# Nanobody mutations against archaeal elongation factor 1-beta

The target was archaeal elongation factor 1-beta: MSARVLVTLKVYPVDIEVDLDDLAKRIAEGLPKEYKLLDYKKEPIAFGLNALMTLISIPEETVGGTEDLEERVKRVDGVSEVEVLFVRRVS

The starting nanobody, numbered sequentially along its chain: QVQLVESGGGLAQAGGSLRLSCAASGRTSSTNPSAWFRQPPGKEREFVAAGTRSGGITYYADSVKGRFTISRDNAKNTVYLQMNSLKPEDTAVYYCAADVIMGGDDYALVEYWGQGTQVTVSS

A model of the two together, with the target as the first chain:
């Protein structure tokens, strides 16, 4: 068992037509084996528009911290922006 | 405190099906996944399946992908493992796990384990 970092990543979709459940699946499928999507929730940000709040586990010793995670998620079709809200170490 | 009680194990024929249930008593406040593990005779416990609390994201070991399905009923605080196309290699004690922090190939930390239920698949 290795130490993990839990990242709370807010994901902004490109528009209201993006299915956030499907977006979460695409994010999880695009993650390297070492990262795991543990949970997600939808959070309102404007009329009819929700962000995807994600909780993602990554190795503590990940080079560059959360940068690789952010870049990978940004490249997923339907993602406009990502924002790291919180990072917590878990032993 | 959370207690996990598995049920639905038993004897099956190759090609058959079983459905395992894991009822949780008590309330977990965690958003971490629930999971199933198994321990084949003479081998180490291995990951089988995990599902997020939301139910939208699932993870499977390669050996069971396409044959097993994890699901949950949050109203009943119960997690299921539907096991189809059973093989003798699926013979194992199956353990329910809750509040699982997933790692690379399997898991980094499991907070709660069930007692296990035996599944035996004859050829």
């Amino acid at each position: 068992m290795s130490a993990r970092v839990l990242v709370t990543l807010k994901v902004y979709p490109v528009d209201i037509e993006v299915d956030l459940d499907d977006l979460a699946k695409r994010i999880a499928e695009g993650l390297p084996k070492e990262y795991k999507l543990l949970d997600y929730k939808k959070e309102p940000i404007a009329f009819g528009l929700n962000a995807l709040m994600t909780l993602i586990s990554i190795p503590e010793e990940t080079v560059g911290g959360t940068e690789d995670l952010e870049e990978r998620v940004k490249r997923v079709d339907g993602v406009s922006e990502v924002e790291v809200l919180f990072v917590r170490r878990v032993s | 405190q959370v207690q996990l009680v598995e049920s639905g194990g038993g004897l099956a024929q190759a090609g058959g099906s079983l459905r395992l249930s894991c009822a949780a008593s008590g309330r977990t406040s965690s958003t971490n996944p629930s999971a199933w593990f198994r321990q084949p005779p003479g081998k180490e416990r291995e990951f089988v399946a995990a599902g997020t609390r939301s139910g939208g994201i699932t993870y499977y070991a390669d050996s069971v992908k396409g044959r097993f399905t994890i699901s949950r009923d949050n109203a009943k605080n119960t997690v299921y493992l539907q096991m189809n196309s059973l093989k003798p290699e699926d013979t194992a004690v199956y353990y329910c796990a809750a509040d699982v922090i997933m790692g690379g190939d399997d898991y980094a930390l499991v907070e709660y384990w069930g007692q296990g239920t035996q599944v035996t698949v004859s050829s």

All structures and binding changes described here came from a model's predictions for each variant, and none was measured.

## Pro33Ile

The first candidate, Pro33Ile in CDR1, was predicted to bind worse than the starting nanobody. Pro33 had rested against the target's Leu38, whereas the isoleucine variant could not be placed reliably. Both side chains are nonpolar, so losing proline's backbone constraint may have mattered here.

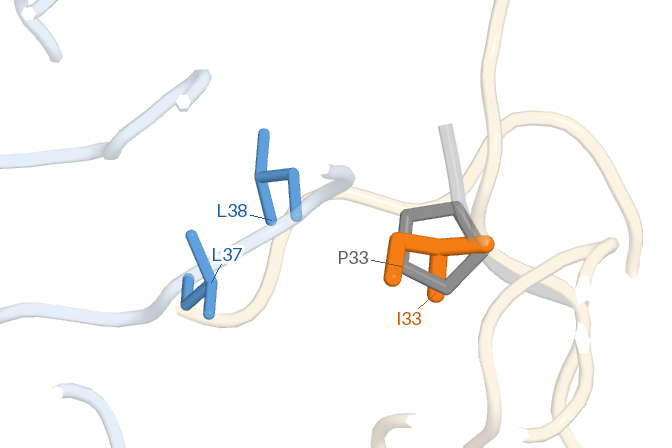
Pro33Ile overlaid on the earlier pose near Leu37 and Leu38, with the old side chain gray, the new one orange and target residues blue. In every panel, a dashed line is a polar contact in that particular model; the text follows the consensus of the predictions, so the two can differ.

## Val100Phe

Computed binding also went down with Val100Phe in CDR3. The valine had only grazed the target's Leu38, and with phenylalanine the model found no convincing arrangement of the complex. The larger ring may have disturbed the loop, though the contacts did not establish a cause.

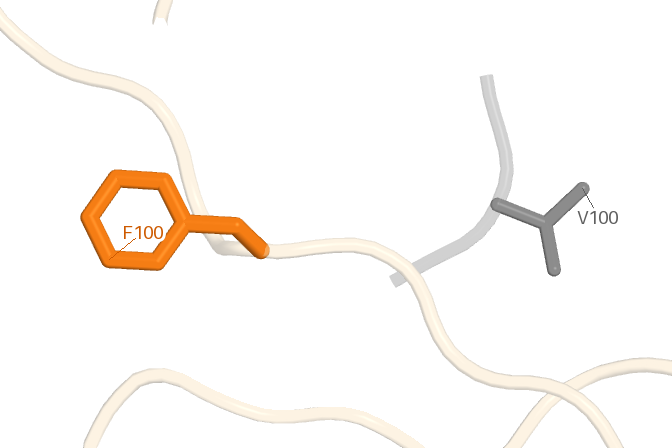
Val100Phe overlaid on the earlier pose, with no target residue close enough to draw.

## Gly56Val

With Gly56Val in CDR2, predicted affinity rose sharply. Glycine had made only glancing contact with the target's Lys25 and Tyr40, but valine packed against Tyr40. A small hydrophobic side chain suits an aromatic neighbor, and this added packing probably outweighed the loss of contact between the binder's Asp105 and the target's Lys33. This candidate became the parent sequence.

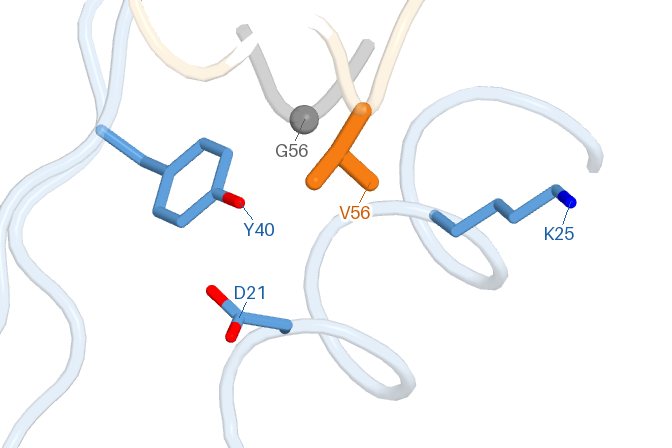
Gly56Val beside the target's Asp21, Lys25 and Tyr40.

## Thr31Tyr

Thr31Tyr, in CDR1, came out behind the new parent in the prediction. Threonine had touched the target's Asp39, while tyrosine spread across Asp39, Tyr40, Lys41 and Leu55. The binder's Thr52 and the backbone of its Arg53 also engaged Asp39. The wider footprint did not explain the decline, although a small polar residue may simply fit better beside that carboxylate.

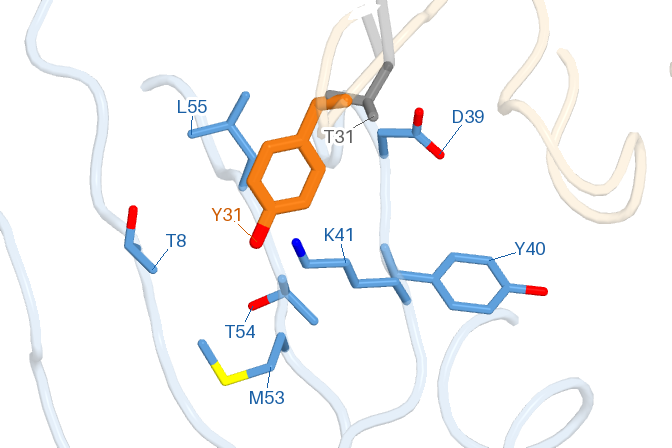
Thr31Tyr with nearby target residues, including Asp39, Tyr40, Lys41 and Leu55.

## Gly104Pro

The CDR3 mutation Gly104Pro was predicted to be severely damaging. Gly104 had lain loosely by the target's Arg4, Lys33 and Glu34, and the proline variant had no dependable binding mode. Proline restricts the backbone and removes its amide hydrogen, so the loop may have needed a conformation that glycine adopts more easily.

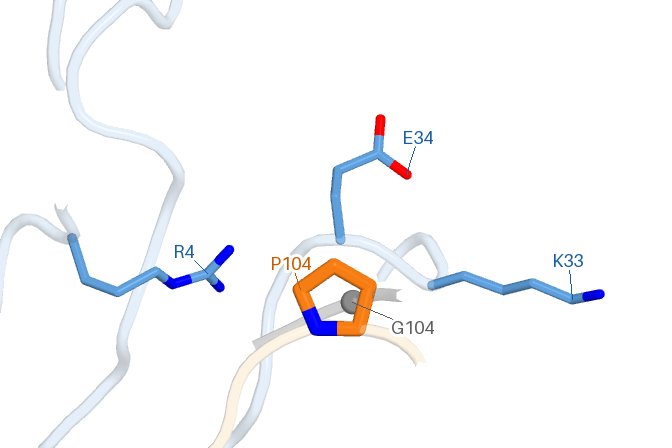
Gly104Pro near the target's Arg4, Lys33 and Glu34.

## Ser29Asp

Computed binding went up with Ser29Asp in CDR1. Neither serine nor aspartate made a lasting contact with the target, and the one gain was distant, where the binder's Ala108 settled against the target's Arg4. Any effect was presumably indirect, perhaps through loop shape or overall charge. Asp29 joined Val56 in the parent sequence.

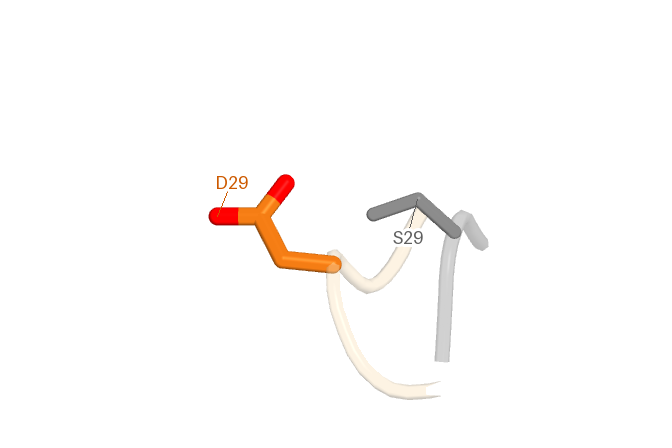
Ser29Asp with the old binder overlaid on the new pose and no target residue within drawing range.

## Tyr59Pro

Predicted affinity fell steeply for Tyr59Pro in CDR2. The tyrosine had lain against the target's Lys36 and formed a hydrogen bond to the backbone of Leu37, in a strand. With proline, the model could not settle on a complex. Proline offers neither the reach nor the hydroxyl for those interactions, and it may also have distorted the binder's backbone.

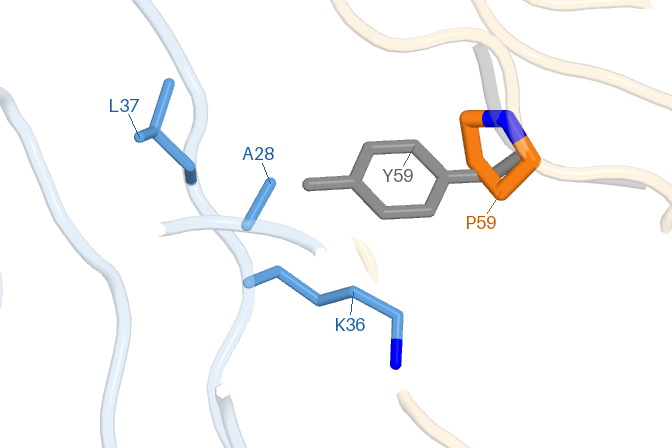
Tyr59Pro overlaid on the earlier pose by the target's Ala28, Lys36 and Leu37.

## Pro33Ile on the Asp29/Val56 parent

Pro33Ile came up again, and this time it was predicted to be tolerated, leaving computed binding about level. Isoleucine took over proline's contact with the target's Leu38, although the binder's Thr31 lost a hydrogen bond to Asp39. Proline was evidently dispensable in this background, perhaps because the two retained mutations had steadied the complex. The parent kept Pro33.

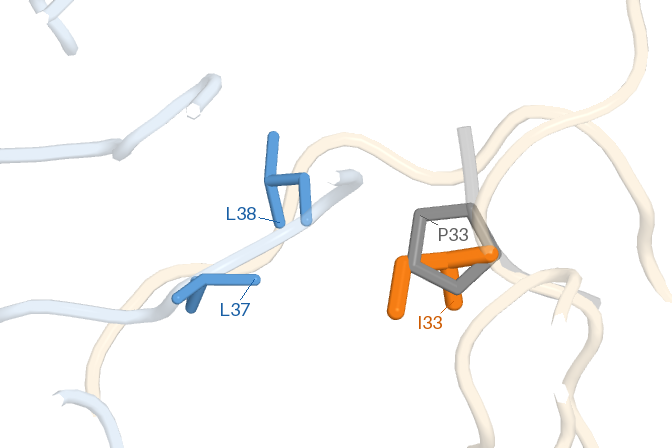
Pro33Ile next to the target's Leu37 and Leu38.

## Gly103Ala

Gly103Ala in CDR3 left predicted affinity essentially unchanged. The glycine backbone had formed a hydrogen bond with the target's Lys36, whereas alanine leaned on Arg4. The bond between the binder's Thr31 and the target's Asp39 also disappeared. The methyl group's new packing may have offset these losses, and the mutation was not carried forward.

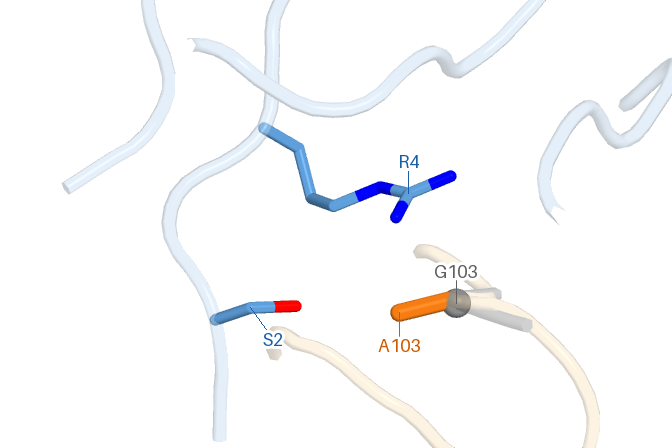
Gly103Ala near the target's Ser2 and Arg4.

## Ser54Glu

The candidate carrying Ser54Glu in CDR2 was predicted to bind much worse. Serine had both packed against the target's Tyr40 and hydrogen-bonded to it, but glutamate scarcely reached the ring. The binder's Arg53 also ended up near the target's Lys41, bringing two positive charges together. The site seemed to suit a short hydroxyl side chain better than a long acid, particularly with the target's Asp21 nearby.

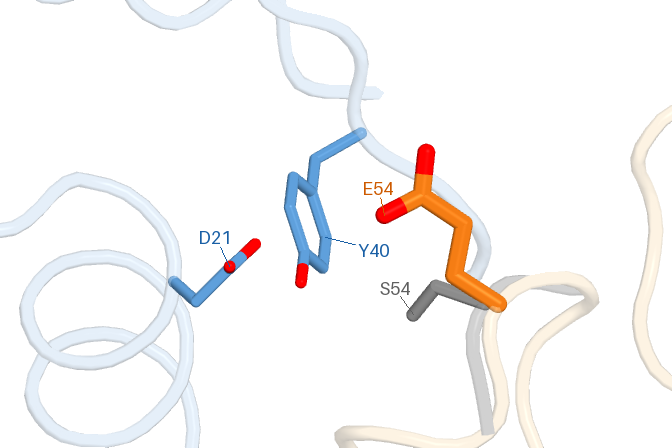
Ser54Glu alongside the target's Asp21 and Tyr40.

## Asp105Tyr

Asp105Tyr in CDR3 came out far behind in the prediction. Aspartate had only brushed the target's Lys33 in this parent, although the two formed a salt bridge in the starting complex. Tyrosine packed against that lysine but could not complement its charge.

Elsewhere, the binder's Thr52 and Arg53 gained contacts with the target's Asp39, Thr31 lost its hydrogen bond there, and Arg53 approached the similarly charged Lys41. Either the missing negative charge or this rearrangement could have contributed.

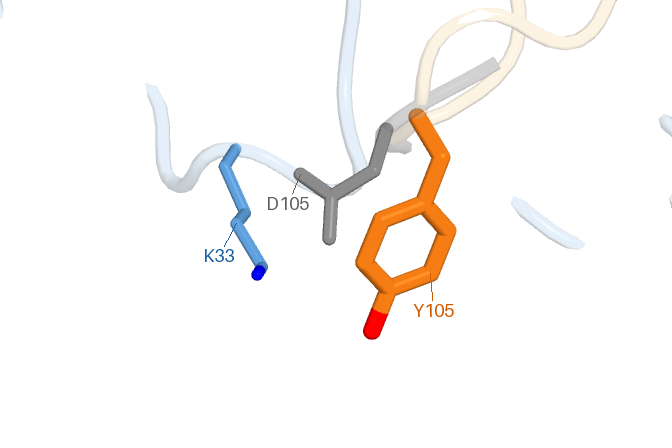
Asp105Tyr beside the target's Lys33.

## Val56Asp

Computed binding dropped a long way with Val56Asp in CDR2. In this parent, valine lay against the target's Lys25 and Tyr40. Aspartate held no consistent contact, and the nanobody adopted a different pose. Despite the neighboring lysine, the position appeared to favor nonpolar packing over a negative charge, in keeping with valine's earlier advantage over glycine.

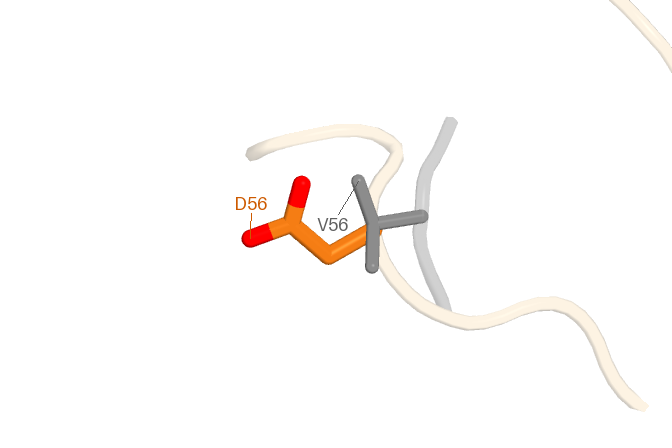
Val56Asp with the old binder overlaid on the new pose, where no target residue was near enough to show.

## Tyr59Phe

Tyr59Phe in CDR2 was predicted to be highly damaging. Phenylalanine retained the ring that had rested on the target's Lys36 but lacked the hydroxyl for bonding to the Leu37 backbone, and no reliable pose emerged. Since only that hydroxyl was removed, this candidate pointed to the hydrogen bond much more clearly than the proline variant had.

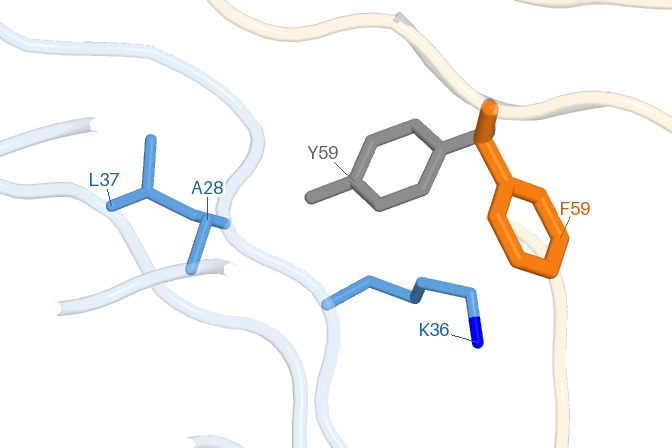
Tyr59Phe overlaid on the earlier pose near the target's Ala28, Lys36 and Leu37.

## Gly104Tyr

Predicted affinity fell heavily with Gly104Tyr in CDR3. In this parent, the glycine backbone hydrogen-bonded to the target's Lys36. Tyrosine instead bonded to Lys33 and packed against Lys33 and Glu34, while the binder's Ala108 let go of the target's Arg4. Taken with the proline result, this suggested that glycine's small size or backbone freedom mattered more than additional side-chain contacts.

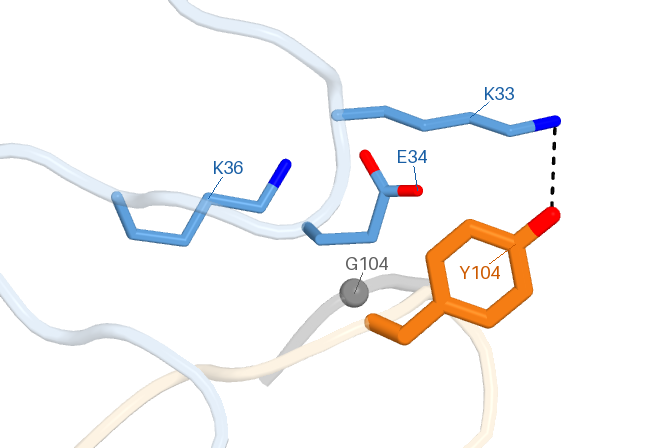
Gly104Tyr among the target's Lys33, Glu34 and Lys36.

## Thr31Ile

The Thr31Ile candidate, altered in CDR1, was predicted to bind worse. Threonine had touched and hydrogen-bonded to the target's Asp39, while isoleucine made no persistent contact. The binder's Thr52 moved against Asp39 and Tyr40, and its Arg53 backbone bonded to Asp39, but Pro33 left the target's Leu38 and Val56 left Tyr40.

The lost hydrogen bond was probably only part of the story, since the candidates with Ile33 or Ala103 had shed it without a predicted penalty. Both tyrosine and isoleucine are larger than threonine, so bulk at position 31 may have shifted the neighboring loops.

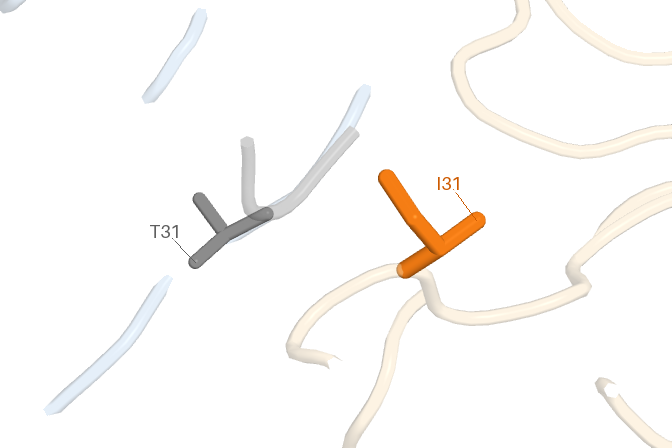
Thr31Ile with the old binder overlaid on the new pose and no target residue close enough to include.

## Tyr107Arg

Tyr107Arg in CDR3 was predicted to be advantageous. Tyrosine had only skimmed the target's Met1, whereas arginine packed against it. The binder's Ile101 gained contact with the target's Leu38, and Leu109 with Met1 and Ser91, while Ala108 lost Arg4. No salt bridge appeared for the new arginine, so its long, flexible side chain may have helped by letting CDR3 seat more closely. The mutation was kept.

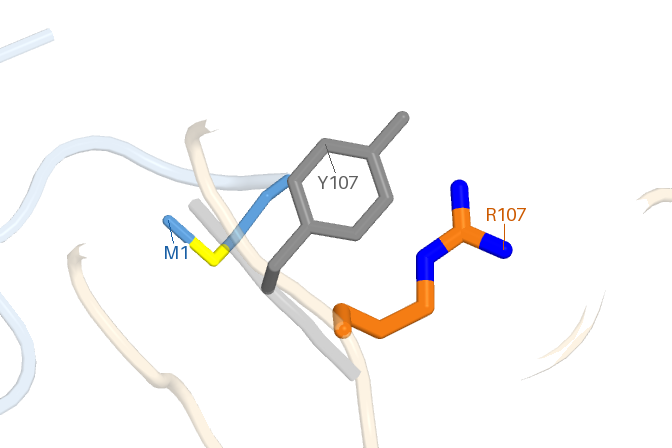
Tyr107Arg next to the target's Met1.

## The resulting nanobody

The best design combined Ser29Asp, Gly56Val and Tyr107Arg. It was predicted to bind far better than the starting nanobody, with a confidently modelled interface.

Its sequence was: QVQLVESGGGLAQAGGSLRLSCAASGRTDSTNPSAWFRQPPGKEREFVAAGTRSGVITYYADSVKGRFTISRDNAKNTVYLQMNSLKPEDTAVYYCAADVIMGGDDRALVEYWGQGTQVTVSS

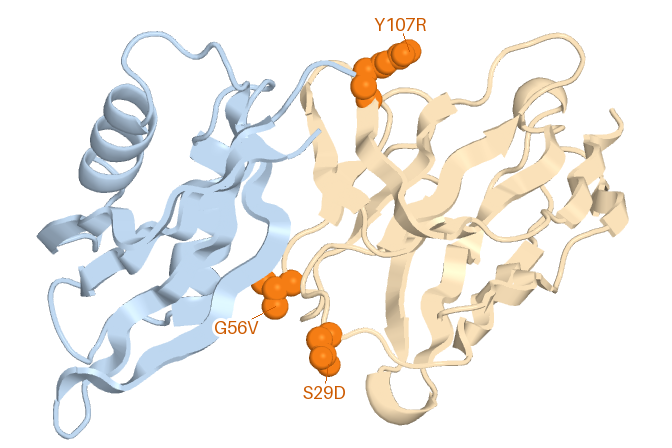
The whole final complex, with the target pale blue, the binder pale orange and the side chains that differ from the start as orange spheres.

## What the predictions favored

The interface centered on the target's strand from Lys36 to Tyr40, much of it covered by CDR2. The predictions favored a small hydroxyl side chain at binder position 54 and a compact hydrophobic one at 56, both against Tyr40. Tyrosine was preferred at 59, where its hydroxyl could reach the Leu37 backbone.

Several residues that were never varied also carried the final interface. The binder's Ile57 packed against Tyr40 and the helix bearing Ala24, Lys25 and Ala28, and its Arg53 formed a salt bridge with Asp39. Ile101 and Met102 covered the target's Leu38, with Ile101 extending to Leu6 and Val90, and Met102 bonding through its backbone to Ser57.

Around this core, the predictions favored threonine at binder position 31, glycine at 104, aspartate at 105 and arginine at 107, along with aspartate at 29 for reasons that remained unclear. Alanine at 103 was tolerated, as was isoleucine at 33 in the later background. The changes to avoid, by these predictions, were acids at 54 or 56, loss of the Tyr59 hydroxyl, proline at 104, and bulkier residues at 31, 100, 104 or 105, even where they added contacts.